# Designing a minibinder against a lipocalin-like protein from Emticicia

The surface this binder covers lies on a lipocalin-like domain-containing protein from Emticicia. It combines strands rich in nonpolar side chains, short helical stretches, and loops carrying polar and acidic groups. The 88-residue minibinder meets it mainly with two helices.

Target sequence: MRFSKVLIVLTISSLIVFSCKEKSVVAAKSKTEYLAGASSKTWKNTKAEATNSGGLKVDLVTTQPACVTDNILIFYPNNTYEFREGATKCGANDPDLLLKSNWSFQENETKFKIDKIVFLGRELNDTVFDIVELNDNIFTGQTTITLNGETYKFVATFQPAQ

Starting binder: MSILYFTKEEREILKRELRKFIERLYKIFLNGDDDDDDDIKFDDDDDDDDDDTRYIFRRRFRKSWRNFSDHFDDYFDKYLDRLESEEQ

Computed backbone of the complex, before any changes:
Amino acid sequence: MRFSKVLIVLTISSLIVFSCKEKSVVAAKSKTEYLAGASSKTWKNTKAEATNSGGLKVDLVTTQPACVTDNILIFYPNNTYEFREGATKCGANDPDLLLKSNWSFQENETKFKIDKIVFLGRELNDTVFDIVELNDNIFTGQTTITLNGETYKFVATFQPAQ
Amino acid sequence: MSILYFTKEEREILKRELRKFIERLYKIFLNGDDDDDDDIKFDDDDDDDDDDTRYIFRRRFRKSWRNFSDHFDDYFDKYLDRLESEEQ
Repeated sequence: MRFSKVLIVLTISSLIVFSCKEKSVVAAKSKTEYLAGASSKTWKNTKAEATNSGGLKVDLVTTQPACVTDNILIFYPNNTYEFREGATKCGANDPDLLLKSNWSFQENETKFKIDKIVFLGRELNDTVFDIVELNDNIFTGQTTITLNGETYKFVATFQPAQ
Repeated sequence: MSILYFTKEEREILKRELRKFIERLYKIFLNGDDDDDDDIKFDDDDDDDDDDTRYIFRRRFRKSWRNFSDHFDDYFDKYLDRLESEEQ
């Protein structure tokens, strides 16, 4: 038994409309998908600019040895992350997994919180960054830290590790 | 033509201020908030095998300070050369 000409025309029209709507509705990725991918996403710190109160700037990544700069961050959609050794270790007894903690967005996804990080060799708790940029290719955050009565601005940039 | 270049004296002043800035940062983050020493403390390199992750991060940071401090003049000369070329 064959379809009628009317049924064939209706089926073709439905397919055309369905195809156009699907293409039109494809939205940009969520911030979670940009950060953590579908299952995970690996990032590398490529810049860490510090600015003092006098406006003097330095990129702290360029002051670090390869065994630090090759380290990676892996973000997961379940709000966990790992900080791991890269290709080289700074100490022979250093573990491959350096730190595991949790992340979340705050303030309508304008801020990024990490429960525990290493920042300039020190563990910091409950650190909040302003999100400057987050897409498939770049993650830039900034924060202001006041320590010992001195205020520093930090801008950290990450790129996908491949 | 060029708006920015540094005299030899200006380069030495800026290198001193950059060194002070980075030394201050390393002191603050290496030693923590409650360490009031004016100078960066350098521990011996006896790879003490405490399994504390905190100790590992501090040792790595001290190693990076030594690496950086051994190359201060070269690092800052390159940094200042780049500033001069970019601000023409």

All structures and binding changes here come from computation, not from experiment. Each round edits the reference, meaning the best design so far. Edits come in pairs, so individual contributions can only be inferred. Edited positions always belong to the binder.

## Round 1: asparagine 67 to tyrosine, tyrosine 75 to isoleucine

In the binder's second helix, Asn67 has no stable contact, while Tyr75 rests on the target's Val58 and Thr62 and hydrogen-bonds to the latter.

The variant is predicted to bind much more tightly and becomes the reference. Tyr67 lies across the target's Thr63, Gln64 and Pro65, and Ile75 still touches Thr62. Covering that patch with a ring plausibly outweighs the lost hydrogen bond.

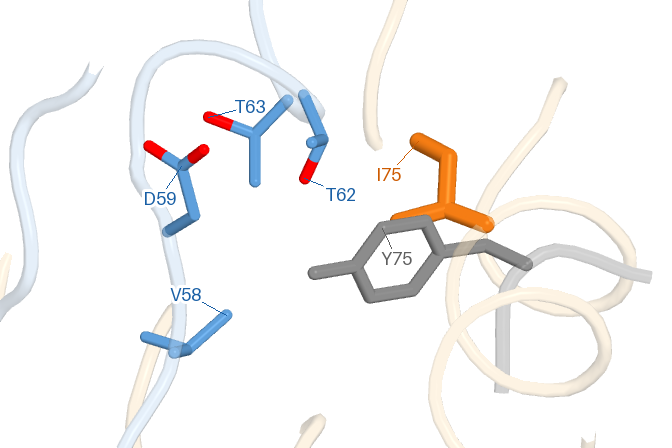
Tyrosine 75 to isoleucine near the target's Val58, Thr62 and Thr63, with the old side chain gray, the new one orange and target residues blue. Here and below, any dashes link polar atoms that lie close in one sampled model; the description keeps to bonds found in a majority of the models.

## Round 2: isoleucine 22 to aspartate, phenylalanine 76 to tyrosine

Ile22, in the first helix, sits against the target's Val58, which Phe76 in the second helix only grazes.

This pair ranks far lower. No reliable bound arrangement emerges, so the new contacts are unknown. A charge facing nonpolar Val58 is the likelier problem, since burying a carboxylate means stripping away its water.

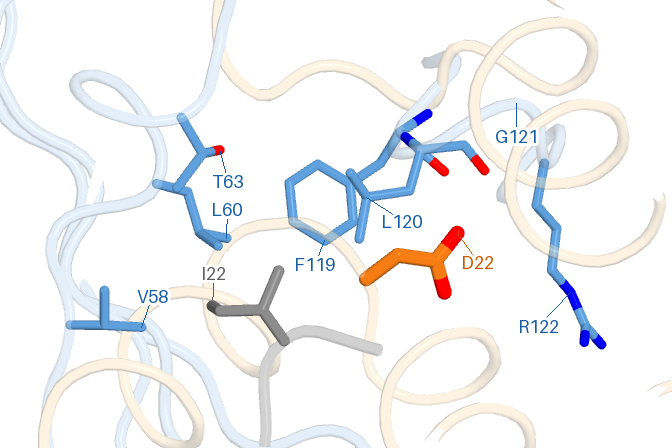
Isoleucine 22 to aspartate, overlaid on the earlier design's pose, near the target's Val58, Leu60 and Thr63.

## Round 3: arginine 24 to asparagine, tyrosine 67 to leucine

Arg24, in the first helix, forms a salt bridge with the target's Glu150. Tyr67 covers the target's Thr63, Gln64 and Pro65.

The change is computed to be unfavorable. Asn24 merely brushes the target's Tyr152, and Leu67 finds no lasting partner. Both side chains are probably too short to replace what was lost.

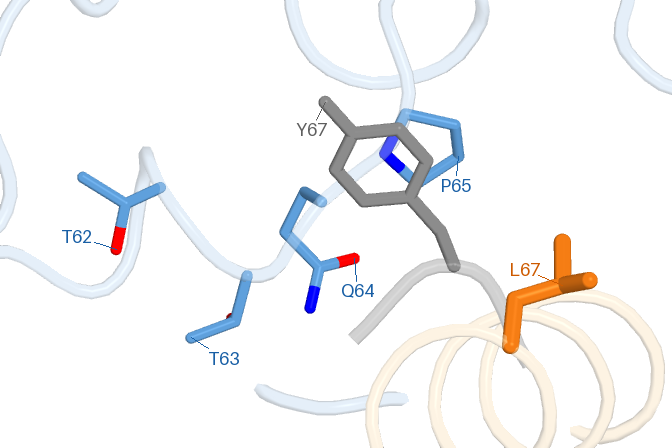
Tyrosine 67 to leucine beside the target's Thr63, Gln64 and Pro65.

## Round 4: isoleucine 56 to tyrosine, serine 64 to isoleucine

Along the second helix, Ile56 contacts the target's Pro95, and Ser64 hydrogen-bonds to the target's Gln64.

These edits are expected to hurt. Tyr56 bonds to the target's Glu85 and touches Asp94, Pro95 and Leu98, while Ile64 meets its Val68. However, the target's Gln64 loses hydrogen bonds from both position 64 and the binder's Tyr26, which may cost more than the added packing returns.

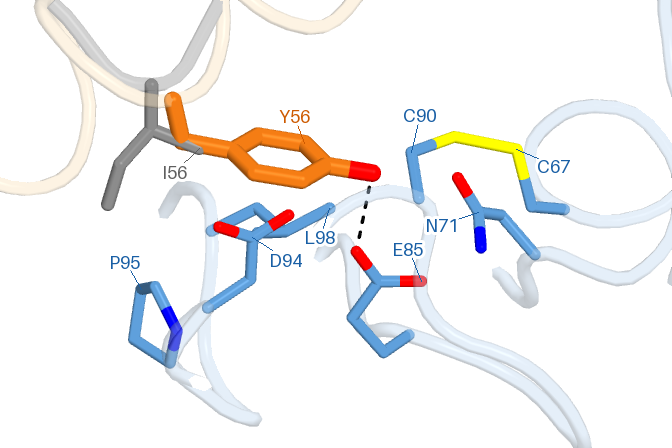
Isoleucine 56 to tyrosine among the target's Glu85, Asp94, Pro95 and Leu98.

## Round 5: leucine 30 to methionine, serine 64 to asparagine

Leu30, in the first helix, has no consistent contact, whereas Ser64 bonds to the target's Gln64.

The variant ranks lower. Met30 only skims the target's Leu120, and Asn64 keeps the hydrogen bond, so the contacts offer no clear explanation.

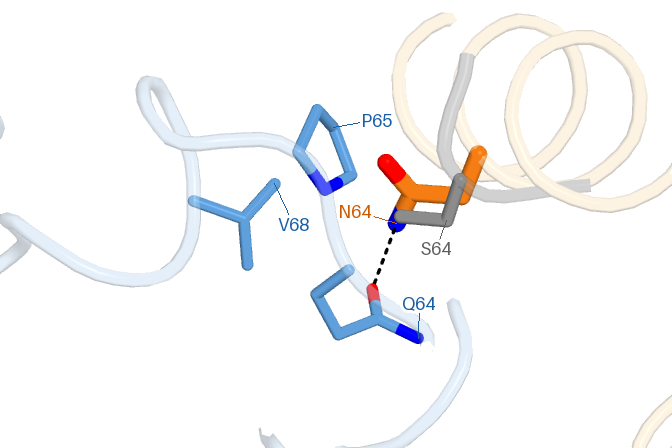
Serine 64 to asparagine near the target's Gln64, Pro65 and Val68.

## Round 6: threonine 53 to isoleucine, serine 64 to arginine

Thr53, in the second helix, hardly reaches the target's Leu98. Ser64 has its bond to the target's Gln64.

Much weaker binding is predicted. Ile53 now presses on Leu98, and Arg64 trades Gln64 for the target's Pro65 and Cys90, bonding to the Cys90 backbone. The binder's Arg60 loses its bond to the target's Asn71 while gaining a salt bridge to Asp94, suggesting that the long newcomer disturbs its neighbors.

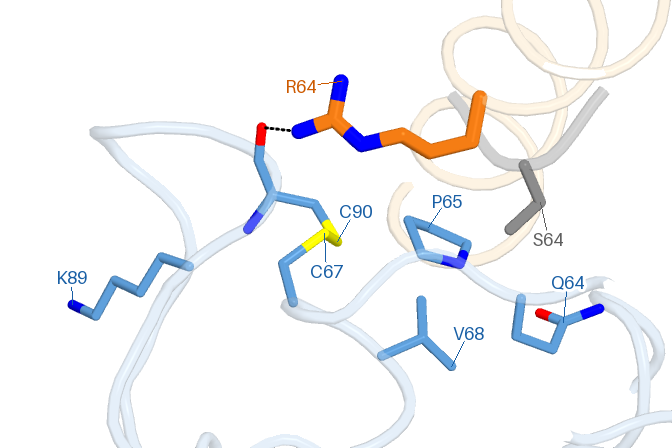
Serine 64 to arginine with the target's Gln64, Pro65 and Cys90.

## Round 7: phenylalanine 61 to tyrosine, serine 64 to isoleucine

Phe61, in the second helix, lies on the target's Leu120 and Gly121, about a turn from Ser64 and its bond to the target's Gln64.

The pair is computed to be unfavorable. Tyr61 keeps the same partners, while Ile64 exchanges the hydrogen bond for the target's Pro65 and Val68. Every replacement so far is larger than serine, so size may matter here.

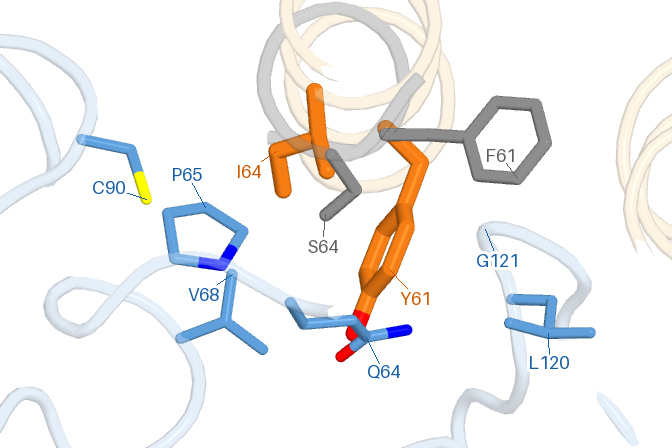
Serine 64 to isoleucine and phenylalanine 61 to tyrosine, with the target's Gln64, Pro65, Val68, Leu120 and Gly121.

## Round 8: leucine 25 to isoleucine, phenylalanine 57 to leucine

Leu25, in the first helix, contacts the target's Leu60, Tyr152 and Phe154. Phe57, in the second, contacts the target's Phe83, Leu98 and Val118.

This design ranks higher and takes over as the reference. Ile25 retains Leu60 and Phe154, and Leu57 sits on the target's Val118, Gly121 and Glu123. The binder's Arg24 gains a hydrogen bond to Tyr152. The more compact side chains may let the helices seat better.

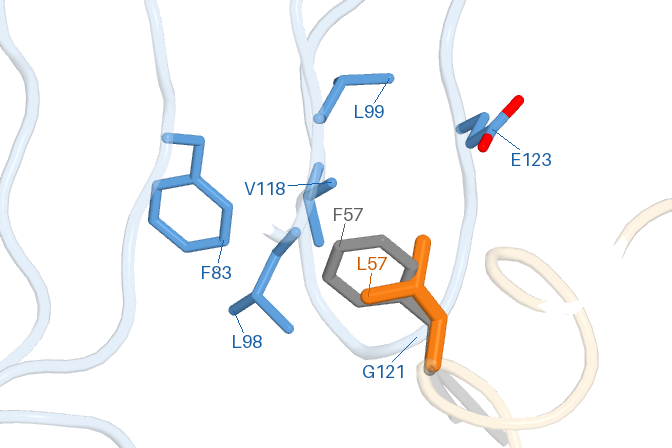
Phenylalanine 57 to leucine among the target's Phe83, Leu98, Val118, Gly121 and Glu123.

## Round 9: arginine 24 to glutamate, aspartate 33 to valine

Arg24 bonds to the target's Tyr152. Asp33, in the loop after the first helix, touches the target's Leu147 and makes a backbone hydrogen bond with Asn148.

The variant is predicted to bind more weakly. Glu24 scarcely touches Tyr152, and Val33 disengages. Besides these losses, the new negative charge may be unwelcome near the target's Glu150.

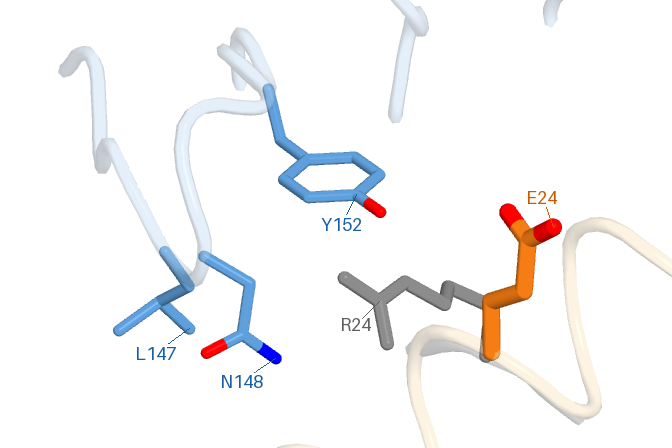
Arginine 24 to glutamate near the target's Leu147, Asn148 and Tyr152.

## Round 10: leucine 18 to methionine, aspartate 33 to glutamine

Leu18, in the first helix, rests on the target's Leu56 and Val58, while Asp33 engages its Leu147 and Asn148.

The result ranks lower. Met18 keeps both partners, but Gln33 makes no stable contact. The binder's Arg24 also loses its bond to the target's Tyr152, and its Phe29 leaves the target's Phe154, so the cost may be spread along the first helix.

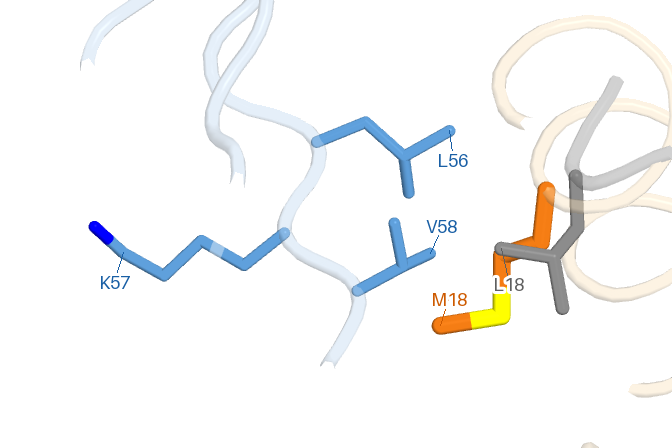
Leucine 18 to methionine against the target's Leu56, Lys57 and Val58.

## Round 11: aspartate 35 to threonine, aspartate 36 to glutamate

In the binder's acidic loop, Asp35 hydrogen-bonds to the target's Asn148, and Asp36 has no regular partner.

The edits are expected to hurt. Thr35 loses the bond, and Glu36 only grazes Asn148. Aspartate 35 probably provides a useful tether that its neighbor cannot replace.

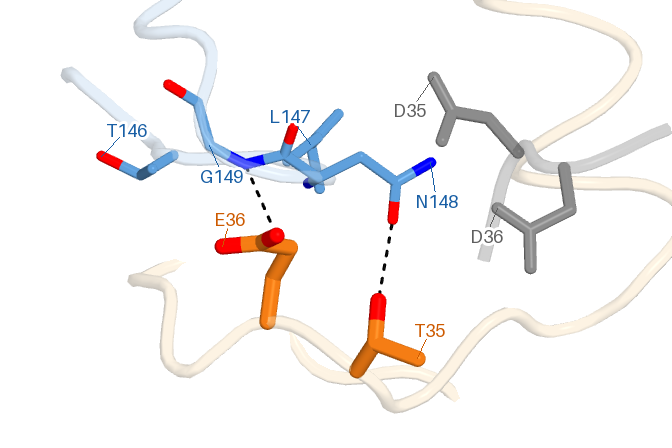
Aspartate 35 to threonine and aspartate 36 to glutamate near the target's Leu147 and Asn148, with the old binder overlaid on the new pose.

## Round 12: leucine 14 to valine, phenylalanine 68 to asparagine

Leu14, in the first helix, lightly brushes the target's Leu56. Phe68, in the second, leans on the target's Thr63.

This change is computed to be strongly unfavorable. Both replacements keep those contacts, yet the binder's Leu18, Ile25 and Ile28 each lose one. Perhaps the original, larger side chains brace the two helices, though the contacts cannot establish that.

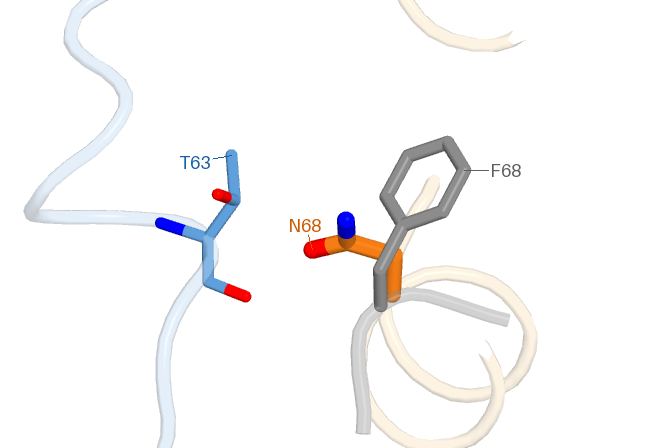
Phenylalanine 68 to asparagine beside the target's Thr63.

## Round 13: phenylalanine 21 to tyrosine, phenylalanine 61 to leucine

Phe21, in the first helix, nestles among the target's Ala50, Thr51, Asn52, Leu56, Lys57, Val58 and Tyr152. Phe61 touches the target's Leu120.

Predicted binding is essentially unchanged, and the reference stays. Tyr21 hydrogen-bonds to the backbone of the target's Ala50, Thr51 and Asn52, while Leu61 covers Leu120 and Gly121. The new bonds may only repay the cost of burying a hydroxyl, or be offset by losses elsewhere.

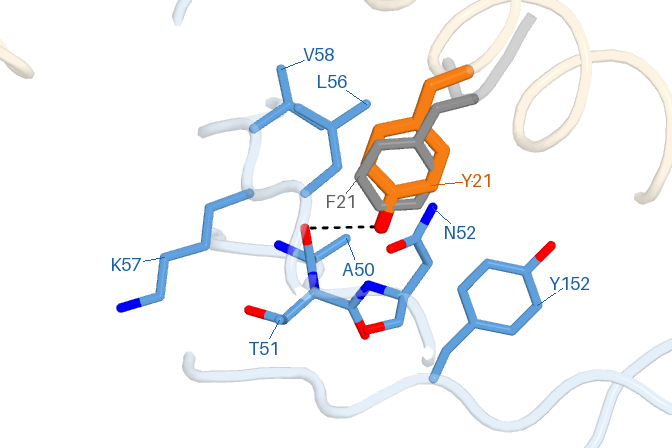
Phenylalanine 21 to tyrosine among the target's Ala50, Thr51, Asn52, Leu56, Val58 and Tyr152.

## Round 14: phenylalanine 29 to tyrosine, arginine 60 to alanine

Phe29, in the first helix, sits among the target's Phe119, Leu120, Leu124 and Phe154. Arg60, in the second, bonds to the target's Asn71, forms a salt bridge with Glu85 and touches Cys90.

The variant ranks far lower. Tyr29 swaps Leu124 and Phe154 for the target's Arg122 and Leu147, and Ala60 retains only Cys90. Removing the polar network and adding a hydroxyl to an oily cluster could each be costly.

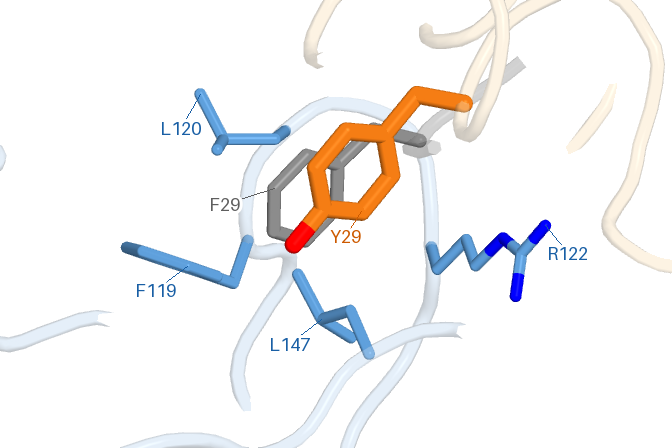
Phenylalanine 29 to tyrosine near the target's Phe119, Leu120, Arg122 and Leu147, with the old binder overlaid on the new pose.

## Round 15: phenylalanine 21 to histidine, tyrosine 67 to phenylalanine

Phe21 occupies the site between the target's Ala50, Leu56, Val58 and Tyr152, and Tyr67 spans its Thr63, Gln64 and Pro65.

This pair is predicted to bind more weakly. Phe67 preserves the same contacts. His21 bonds to the backbone of the target's Ala50 and Leu56 but leaves Thr51 and Lys57, so its smaller, more polar ring may fill the site less well.

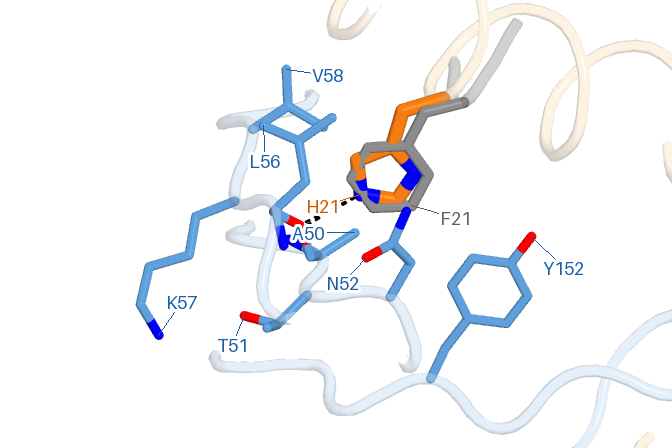
Phenylalanine 21 to histidine among the target's Ala50, Asn52, Leu56, Val58 and Tyr152.

## Round 16: phenylalanine 29 to tryptophan, aspartate 33 to leucine

Phe29 contacts the target's Phe119, Leu120, Leu124 and Phe154, while Asp33 holds its Leu147 and Asn148.

The edits are expected to hurt considerably. Trp29 gains the target's Arg122 and Leu147 but loses Phe154, and Leu33 disengages. The binder's Arg24, Ile25 and Tyr26 also lose contacts, as if the bulkier ring displaces the helix.

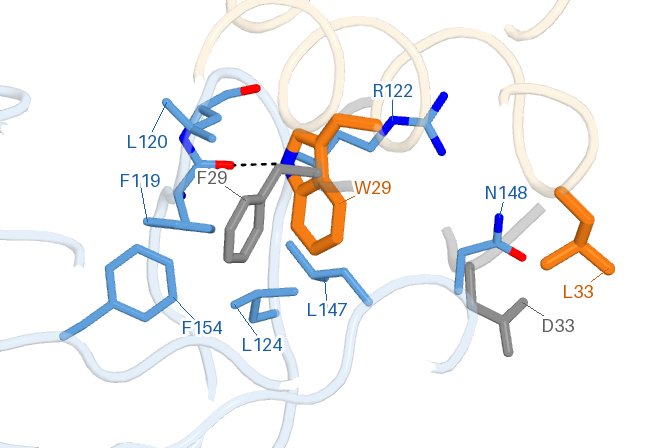
Phenylalanine 29 to tryptophan and aspartate 33 to leucine, with the target's Phe119, Leu120, Leu147, Asn148 and Phe154.

## Round 17: arginine 59 to tryptophan, serine 64 to glutamate

Arg59, in the second helix, touches the target's Gly91 and forms a salt bridge with Asp94. Ser64 bonds to the target's Gln64.

The outcome is computed to be very unfavorable, and the complex cannot be modelled with confidence. Removing a positive charge and adding a negative one plausibly clashes with this acidic part of the target.

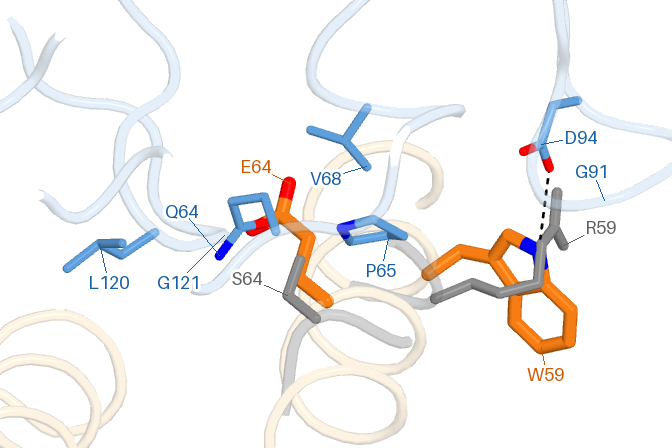
Serine 64 to glutamate and arginine 59 to tryptophan, with the target's Gln64, Gly91 and Asp94.

## Round 18: leucine 18 to tryptophan, aspartate 33 to histidine

Leu18 lies on the target's Leu56 and Val58, and Asp33 meets its Leu147 and Asn148.

The variant ranks about level with the reference, which is retained. Trp18 keeps both partners and bonds to the backbone of the target's Lys57. His33 moves to the target's Arg122 and bonds to the Gly121 backbone. Unlike valine, glutamine and leucine, histidine finds new partners, which may balance those it gives up.

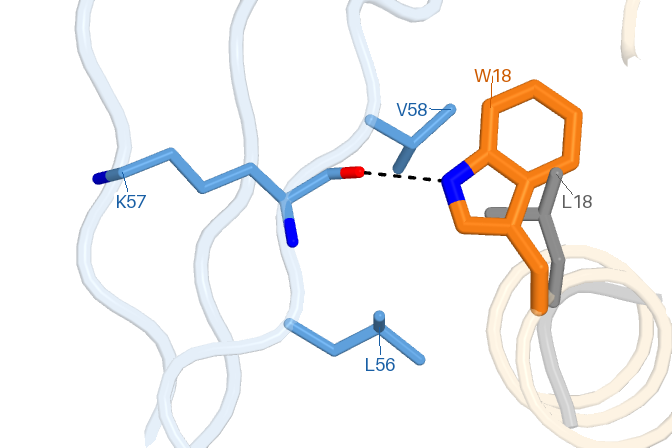
Leucine 18 to tryptophan against the target's Leu56, Lys57 and Val58.

## The final design

The best design comes from round 8 and is predicted to bind far more tightly than the start, with a confidently modelled interface. It carries leucine 25 to isoleucine, phenylalanine 57 to leucine, asparagine 67 to tyrosine and tyrosine 75 to isoleucine.

Final binder: MSILYFTKEEREILKRELRKFIERIYKIFLNGDDDDDDDIKFDDDDDDDDDDTRYILRRRFRKSWRYFSDHFDDIFDKYLDRLESEEQ

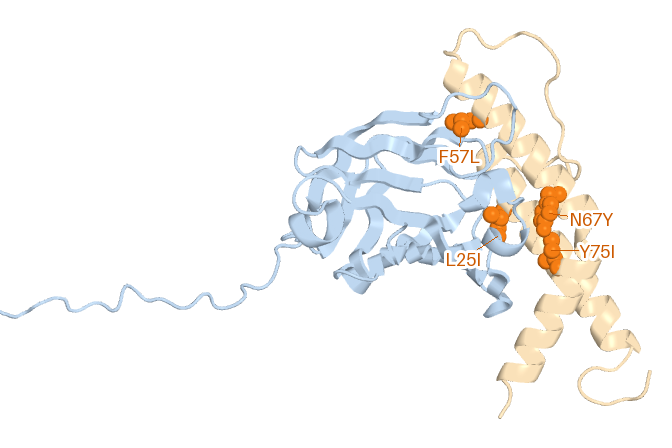
The whole final complex, with the target pale blue, the binder pale orange and side chains that differ from the start as orange spheres.

## What this target wants from a binder

On the first helix, the predictions favor a nonpolar face. Position 21 suits phenylalanine, or possibly tyrosine, between the target's Leu56, Val58 and Tyr152. Isoleucines at 22 and 25 cover the target's Val58 and Leu60, and phenylalanine at 29 fits its Phe119, Leu120 and Phe154 cluster. At the edge, Arg24 and Asp35 supply hydrogen bonds, with Asp33 also engaging the target's loop.

On the second helix, the favored pattern is Arg59 and Arg60 facing the target's Asp94 and Glu85, leucine at 57, a small serine at 64, tyrosine at 67 over the target's Pro65, and Phe68 and Ile75 beside its Thr63.

With the caution that every edit had a partner, the predictions argue against charge at 22, enlarging 29 or 64, shrinking 67 or 68, and removing the interface arginines. Extra contacts alone are a poor guide, because several variants add them and still rank lower.